Side-chain changes in a minibinder against a bacterial CoA-binding protein

A patch of exposed hydrophobic side chains, open loop backbone and nearby arginines and lysines poses a mixed chemical problem: a binder has to cover the greasy parts without stranding polar groups away from water. That was the problem on this bacterial CoA-binding protein, faced here by a 67-residue helical minibinder. Every structure and binding outcome below was a prediction from a modelled interface, and none was measured.

Target sequence: MTDITHDPAALRDLLASARVIAVVGHSDKPTRTSYQIARFLRLVGYTVYPVNPTVAQIDGAISYPSLAAVPEPIDIVDVFRRSEHLLGVVEDAIAAQAGAVWAQLGVADSAAAARAQAAEMPIVVNTCIKVAYNQLIG

Starting binder: DDEDMYRELGIFLFALLQKVERATTAREFRALIEEFSRLKEERRGDPIAALGIQFIINVAKIKLAAQ

Predicted complex (target, then binder):
């Protein structure tokens, strides 16, 4: 089963083994949720690549236009996009051979989950990655 | 605006989560669980919202049990 949302051991294994996280929909504004969660992920030791084609730089670092442009293998694709965009992000994650897709609170789509299952791509939906980290790792 | 990509439901749910993260007492956690249970019922027609609120209720319950 590729939806691991309710499998704490699988979530812990994913978070503990991951090094590289691509944050899709990463804002350049410090007051926005995606920025604050990305900051948390960097603070706890992940390498974080912002992926947002509408923004060239975030805090003086490159924002990548796509997952394909990220310069190293991606362990987790962390998604801050509305649910209707999740299927497209899952397709891009599969094409980039990412380790898993993590859709944040408020983000879920049944077609995206079905696509992930067909590709045997692990997926988490409607879950805050910071809460999961603090509960399972911290 | 790049936050428009995530904005309406995500901002709402994270605001509720922040209330739980700021709370420090059993009384506060019980009050939030009661409030969020009402909000979940109001949003029963939106399963993603209702399940997101339930996720946050469960966070509050864990913190309450640790009191």

Each round changed the best design so far, which I call the reference, and was compared with it. All changes were in the binder.

Round 1 made F14V in helix 1, where the phenylalanine lay against target T33, I37, L105 and C128. The change was expected to weaken the complex greatly, and the starting design stayed the reference. The variant could not be placed on the target with confidence, so there were no new contacts to read. A short, branched valine probably could not span that surface, at least with the rest of the binder as it then stood.

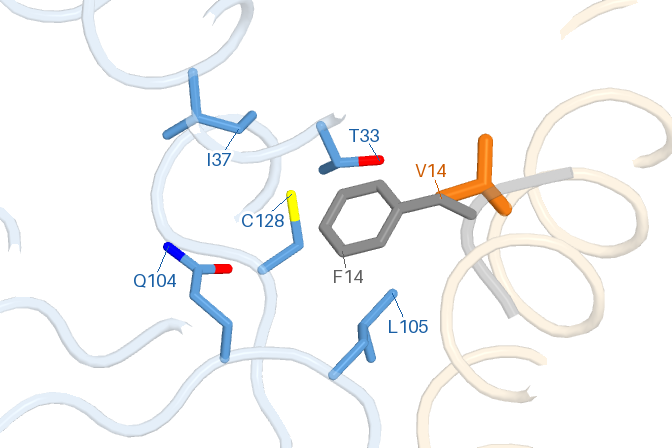
F14V near target T33, I37, L105 and C128, with the old side chain gray, the new one orange and target residues blue. These views use one predicted model apiece and draw its polar contacts as dashes; the text counts only contacts that most of the models share.

Round 2 examined I11E with F14Y, both in helix 1. Binder I11 had no steady partner, while F14 covered the patch just described. Predicted binding was greatly enhanced, and the pair became the reference. E11 rested on target T33 and hydrogen bonded to both its side chain and its backbone. Y14 kept T33, gave up the rest of the patch and hydrogen bonded to target K130. A carboxylate suits a threonine hydroxyl and an exposed backbone amide, which may explain the gain, but neither change was tested alone.

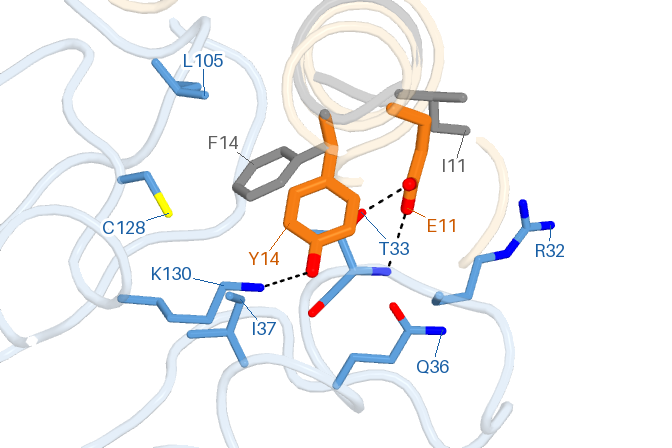
I11E and F14Y with target T33, I37, L105, C128 and K130.

Round 3 combined Y14F with L51N in helix 3. The tyrosine had touched target T33 and K130, and the leucine only grazed target N126. The pair appeared to improve modelled binding and was carried forward. F14 lay against target T33 and I37, N51 stayed marginal, and a salt bridge from binder E3 to target R32 disappeared. A plain ring may have suited I37 better, or asparagine may have suited a position at the rim. Either way, the hydrogen bond to K130 was dispensable.

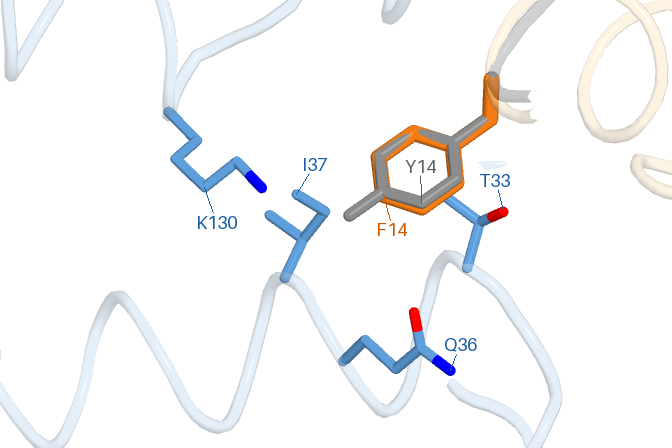
Y14F with target T33, Q36, I37 and K130.

Round 4 paired M5W, in the N-terminal loop, with V59S in helix 3. The methionine had leaned on target R82, and the valine only brushed target V131 and Q135. Predicted binding was essentially unaffected, so the reference stood. W5 spread across target G25, N52, P53, T54 and R81, S59 remained peripheral, and binder D2 gained a salt bridge to target K29. The wider footprint brought no evident benefit.

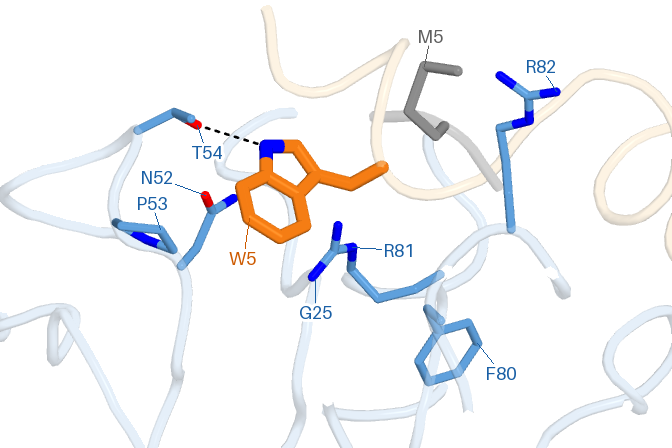
M5W with target G25, N52, P53, T54, R81 and R82.

Round 5 made R7G in the same loop, where the binder's arginine sat close to target R32. By prediction this was likely an improvement, and it joined E11 and N51 in the reference. G7 itself scarcely reached target R82, but binder M5 shifted onto target G25 and R81 and formed a main-chain hydrogen bond with R82. Removing repulsion between positive charges was a plausible cause, and glycine's flexibility may also have let the loop settle.

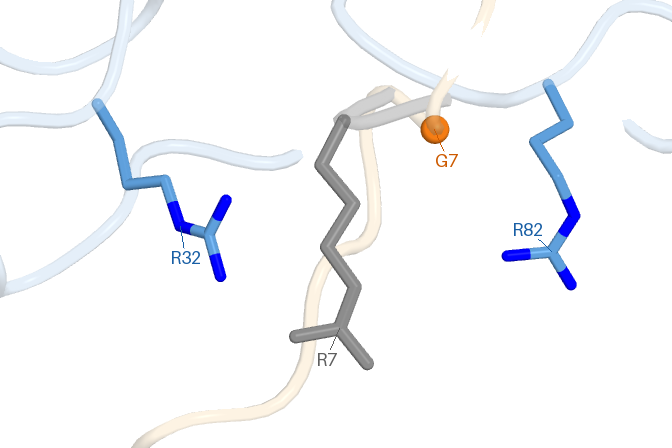
R7G with target R32 and R82.

Round 6 tried E11K and L13A in helix 1. The glutamate had hydrogen bonded to target T33, and the leucine touched target L105. The variant seemed, as modelled, to bind about as strongly as the reference and was not kept. K11 had no stable contact, A13 still met L105, and binder L17 now reached L105 too. That repacking may have compensated, but the result cautioned against treating the E11 hydrogen bonds as essential.

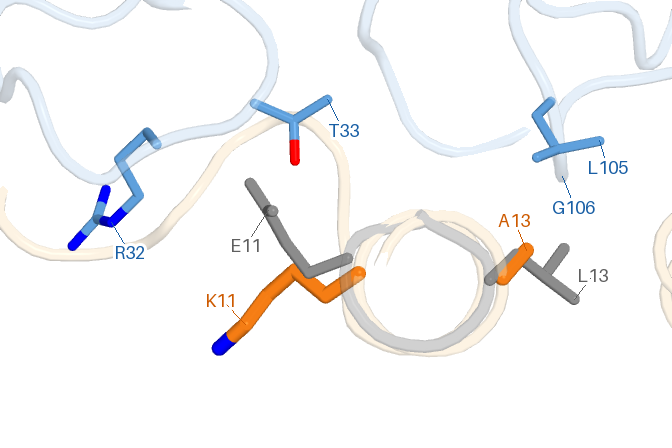
E11K and L13A with target R32, T33, L105 and G106.

Round 7 introduced F14Q and N51D. The ring had rested on target T33 and I37, while the asparagine was at the fringe of target N126. The pair was expected to leave the strength of the complex about unchanged, and the reference stayed. Q14 retained T33 alone, and D51 remained marginal. Unlike round 1, losing the ring carried no clear cost. Glutamine is longer and more comfortable in a helix than valine, though the changes accumulated since then, or N51D, might also have cushioned the loss.

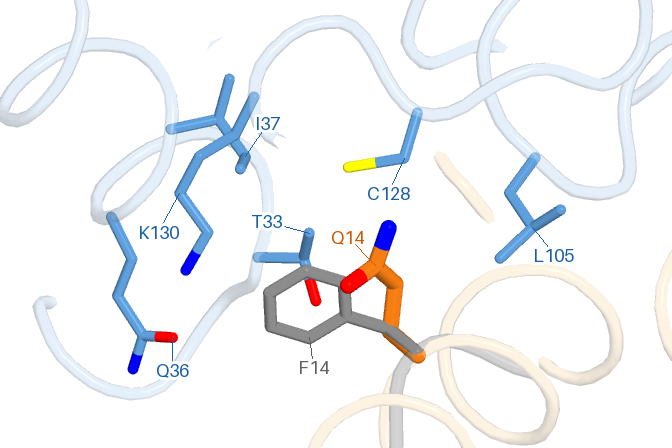
F14Q with target T33, Q36, I37, L105 and C128.

Round 8 examined M5D with F55Y. Binder M5 had contacted target G25, R81 and the R82 backbone, while F55 in helix 3 covered target L105, T127, C128 and V131. Computed binding was much the same, and neither change was adopted. D5 kept the backbone bond and traded its packing for a salt bridge to R82, and Y55 kept all its neighbours except C128. Binder D4 lost its salt bridge to target R32, so the gains and losses may have cancelled.

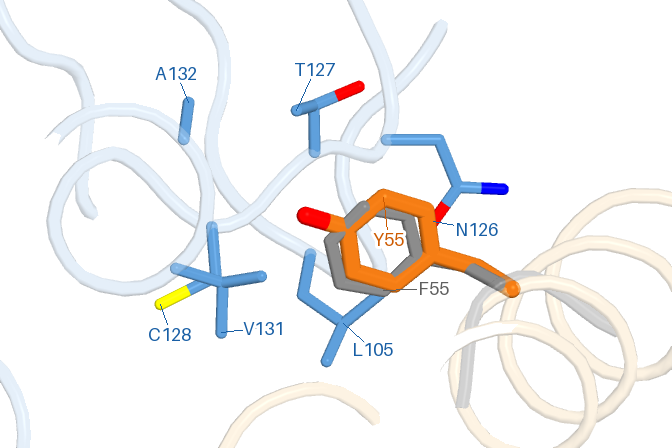
F55Y with target L105, T127, C128 and V131.

Round 9 made M5A and G52A. The methionine had lain along target G25, R81 and R82, and the glycine in helix 3 hardly touched target L105 and N126. The pair appeared to have no real effect on predicted binding and was set aside. A5 held only the backbone bond to R82, and A52 met L105, while binder L9 lost target G106. This suggested that position 5 contributed mostly through its main chain, although A52 could have masked a loss.

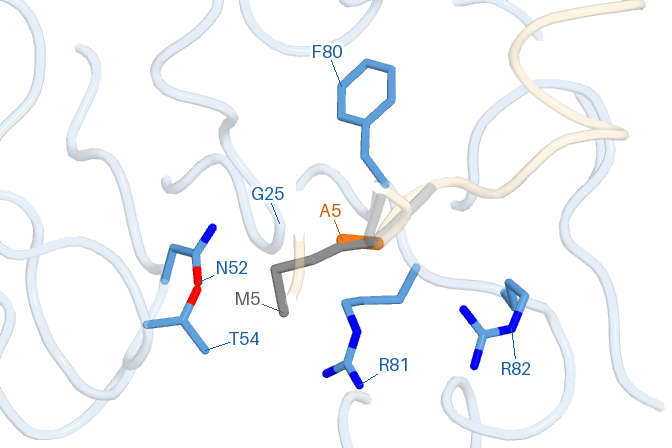
M5A with target G25, R81 and R82.

Round 10 tested D4L, replacing a loop aspartate that lay against target R32 and formed a salt bridge with it. Modelled binding was about level, leaving the reference in place. L4 still rested on R32 and added a hydrogen bond from its backbone to target R82. Exposed salt bridges are often worth little, and the aliphatic stem of an arginine can accommodate a leucine, so this may have been an even trade.

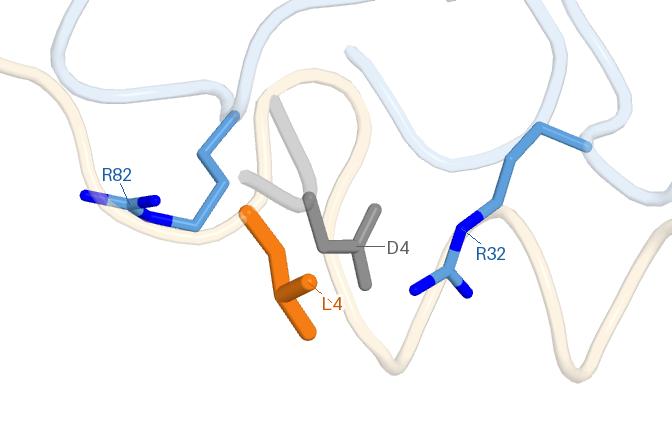
D4L with target R32 and R82.

Round 11 combined E41R in helix 2 with I48T in helix 3. The glutamate had no lasting target contact. The isoleucine sat on target G106 and A108, with its backbone hydrogen bonded to target N126. The prediction was a likely wash, and the pair was dropped. R41 also found no partner, while T48 lost A108 but kept G106 and the backbone bond. Threonine, branched like isoleucine, presumably preserved enough of the fit.

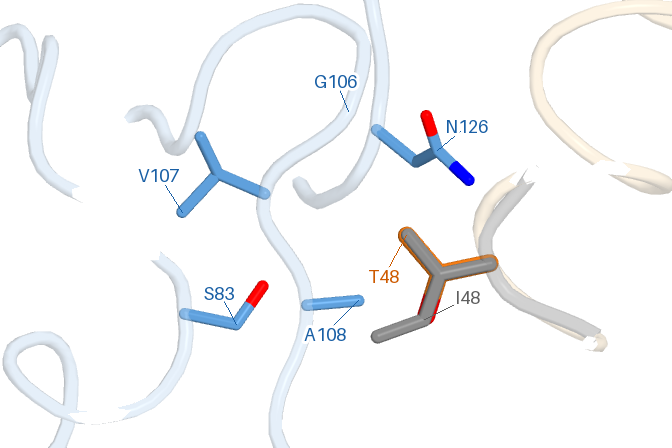
I48T with target G106, A108 and N126.

Round 12 made M5S alone, removing the side chain that touched target G25 and R81. The variant was predicted to bind about as strongly as the reference, which was retained. S5 kept the main-chain bond to target R82 and hydrogen bonded to the backbone of target F80. With no second change to cloud it, this was better evidence that position 5 did not need hydrophobic bulk.

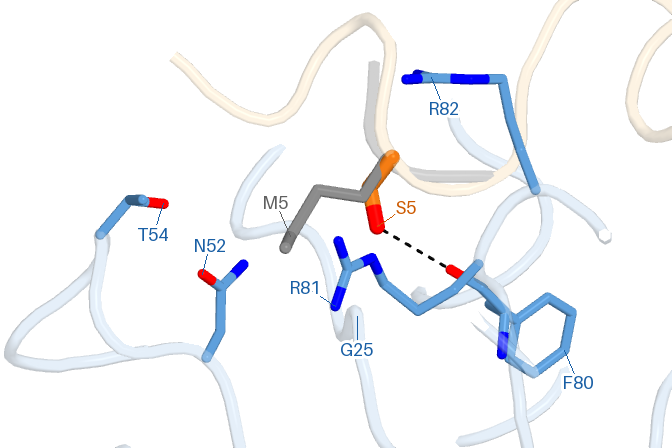
M5S with target G25, F80, R81 and R82.

Round 13 tried D2W near the binder's N terminus, where the aspartate only skimmed target R32. It was expected to leave the complex about as stable as before and was not carried forward. W2 reached target T54 and binder M5 picked up target N52, but binder D4 and E11 lost their packing against target R32 and T33, respectively. The loop may simply have exchanged one comparable arrangement for another.

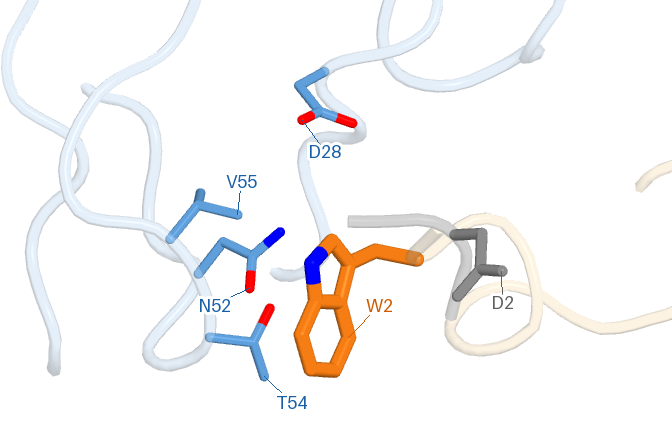
D2W with target D28, N52, T54 and V55, the old binder overlaid on the new pose.

Round 14 examined Y6F. This loop tyrosine nestled among target T33, F80, Q104, L105 and V107, with a main-chain hydrogen bond to F80 and a further bond to the L105 backbone. Predicted binding was largely unaffected, so Y6 stayed. F6 lost those bonds and the L105 contact but kept its other neighbours, while binder F14 gained target L105 and C128. The ring probably mattered more than the hydroxyl, with nearby repacking perhaps making up the difference.

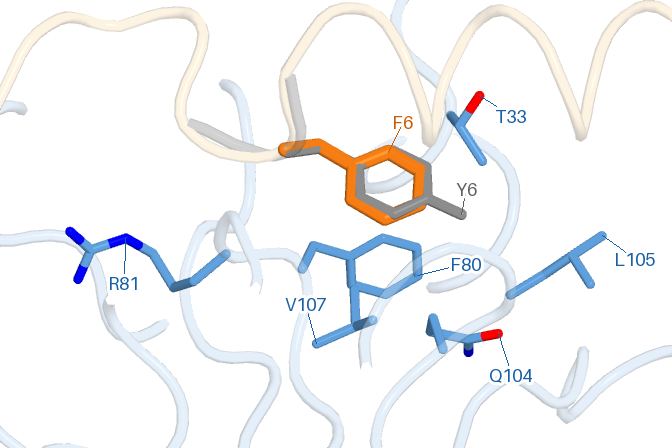
Y6F with target T33, F80, Q104, L105 and V107.

Round 15 changed the tip of the loop with D1W and D2V. The aspartates had made only glancing contact with target K29 and R32, respectively. The pair appeared to make no difference to computed binding and was not adopted. W1 covered target V24, G25, N52, P53, T54 and R81, and V2 grazed target R82. Meanwhile binder D4 lost target R32, and M5 lost R81. As in round 4, a tryptophan on this surface brought no net gain, here possibly because it displaced existing contacts.

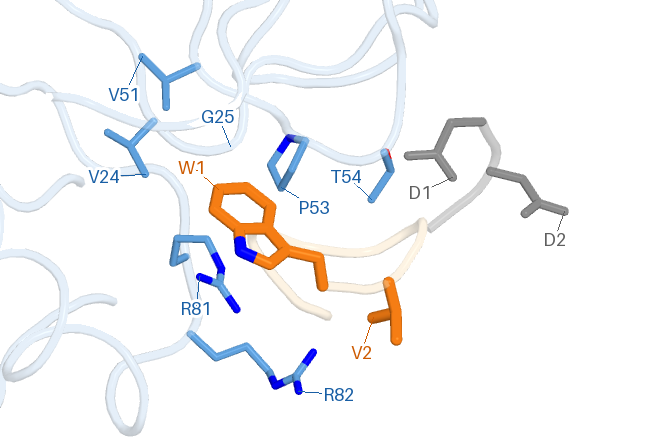
D1W and D2V with target V24, G25, P53, T54, R81 and R82, the old binder overlaid on the new pose.

Round 16 paired M5D with F36Y in helix 2. The methionine had touched target G25, R81 and R82, whereas the phenylalanine had no consistent target contact. On this pair, predicted binding held steady, and so did the reference. Y36 stayed out of the interface, and D5 kept the R82 backbone bond without the salt bridge seen in round 8. That charge pairing therefore looked incidental.

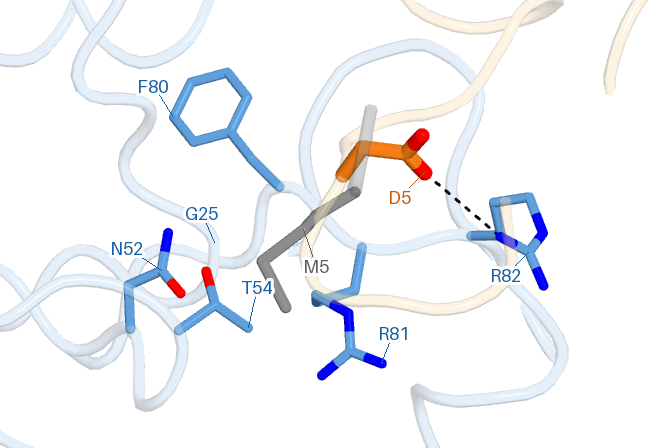
M5D with target G25, R81 and R82.

Round 17 made F55I, replacing the helix 3 ring that spanned target L105, T127, C128 and V131. The prediction marked it as a likely setback, and F55 was retained. I55 touched target L105 and N126 but no longer reached T127, C128 or V131. Since tyrosine had been tolerated alongside M5D, the reach and flat face of an aromatic ring were probably what suited this patch.

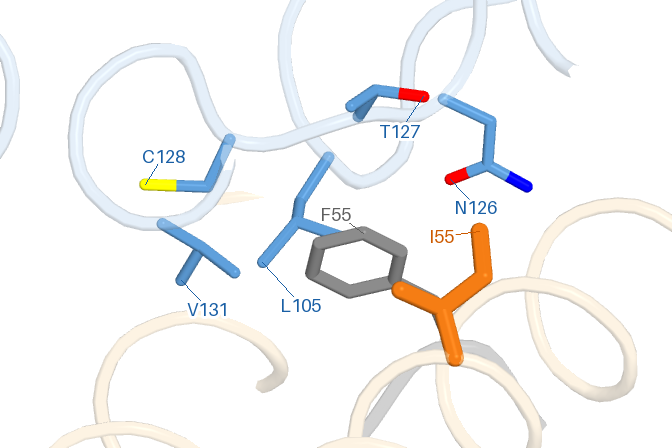
F55I with target L105, N126, T127, C128 and V131.

Round 18 combined M5L with L13F. Binder M5 had contacted target G25, R81 and R82, and L13 rested on target L105. The variant seemed, in the model, to bind less strongly than the reference and was discarded. L5 reproduced the methionine's contacts, and F13 touched target L105 and G106. However, binder Y6 lost its packing on L105, and binder D2 came close to the like-charged target D28. Given the tolerance at position 5 and of alanine at 13, crowding by F13 was a reasonable suspect, though it was never isolated.

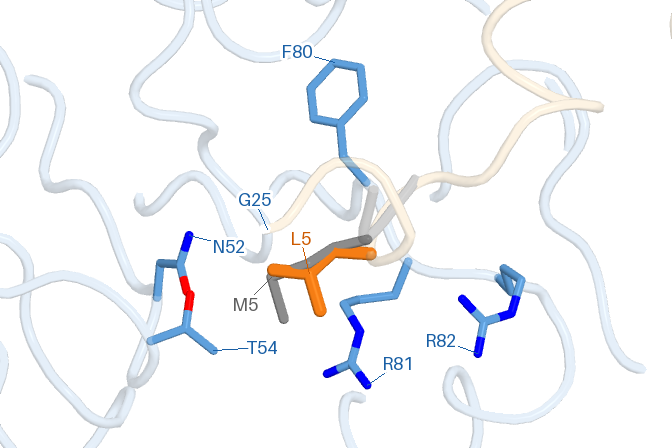
M5L with target G25, F80, R81 and R82.

The best design overall was the reference established in round 5, carrying R7G, I11E and L51N. It was predicted to bind far better than the start, with a confidently modelled interface.

Final binder: DDEDMYGELGEFLFALLQKVERATTAREFRALIEEFSRLKEERRGDPIAANGIQFIINVAKIKLAAQ

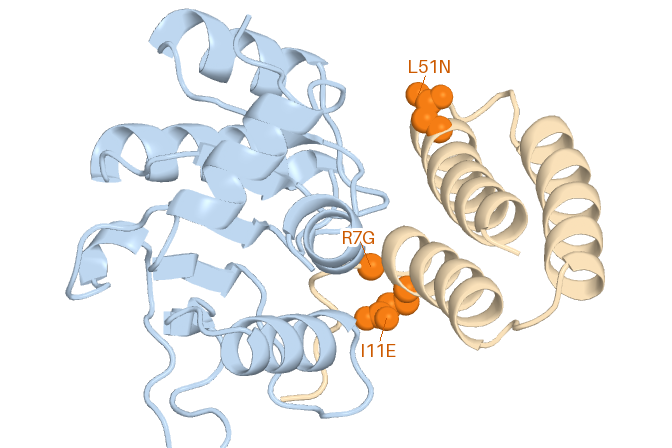
The whole final complex, with the target pale blue, the binder pale orange and the side chains that differ from the start as orange spheres.

The predictions favored a hydrophobic face built around target L105 and its neighbours. Binder Y6, L13, F55 and I56 met L105, L9 and I48 covered target G106, and L17 joined F55 over target C128 and V131. Position 55 did best with an aromatic ring, and position 6 accepted either tyrosine or phenylalanine. At position 14, phenylalanine against target T33 and I37 was a sound choice, although glutamine was tolerated in one pairing.

Around that face, the predictions favored glycine over arginine at binder position 7, near target R32, with the backbone of position 5 bonded to target R82 and considerable freedom in its side chain. Glutamate at 11, facing target T33, was part of the largest gain but was not shown to be indispensable. Binder E21 paired with target K130 and, like L9, L17 and I56, was never varied. The things to avoid were positive charge at 7, valine at 14, isoleucine at 55 and possibly extra bulk at 13. Tryptophans near the N terminus touched more of the target without improving predicted binding.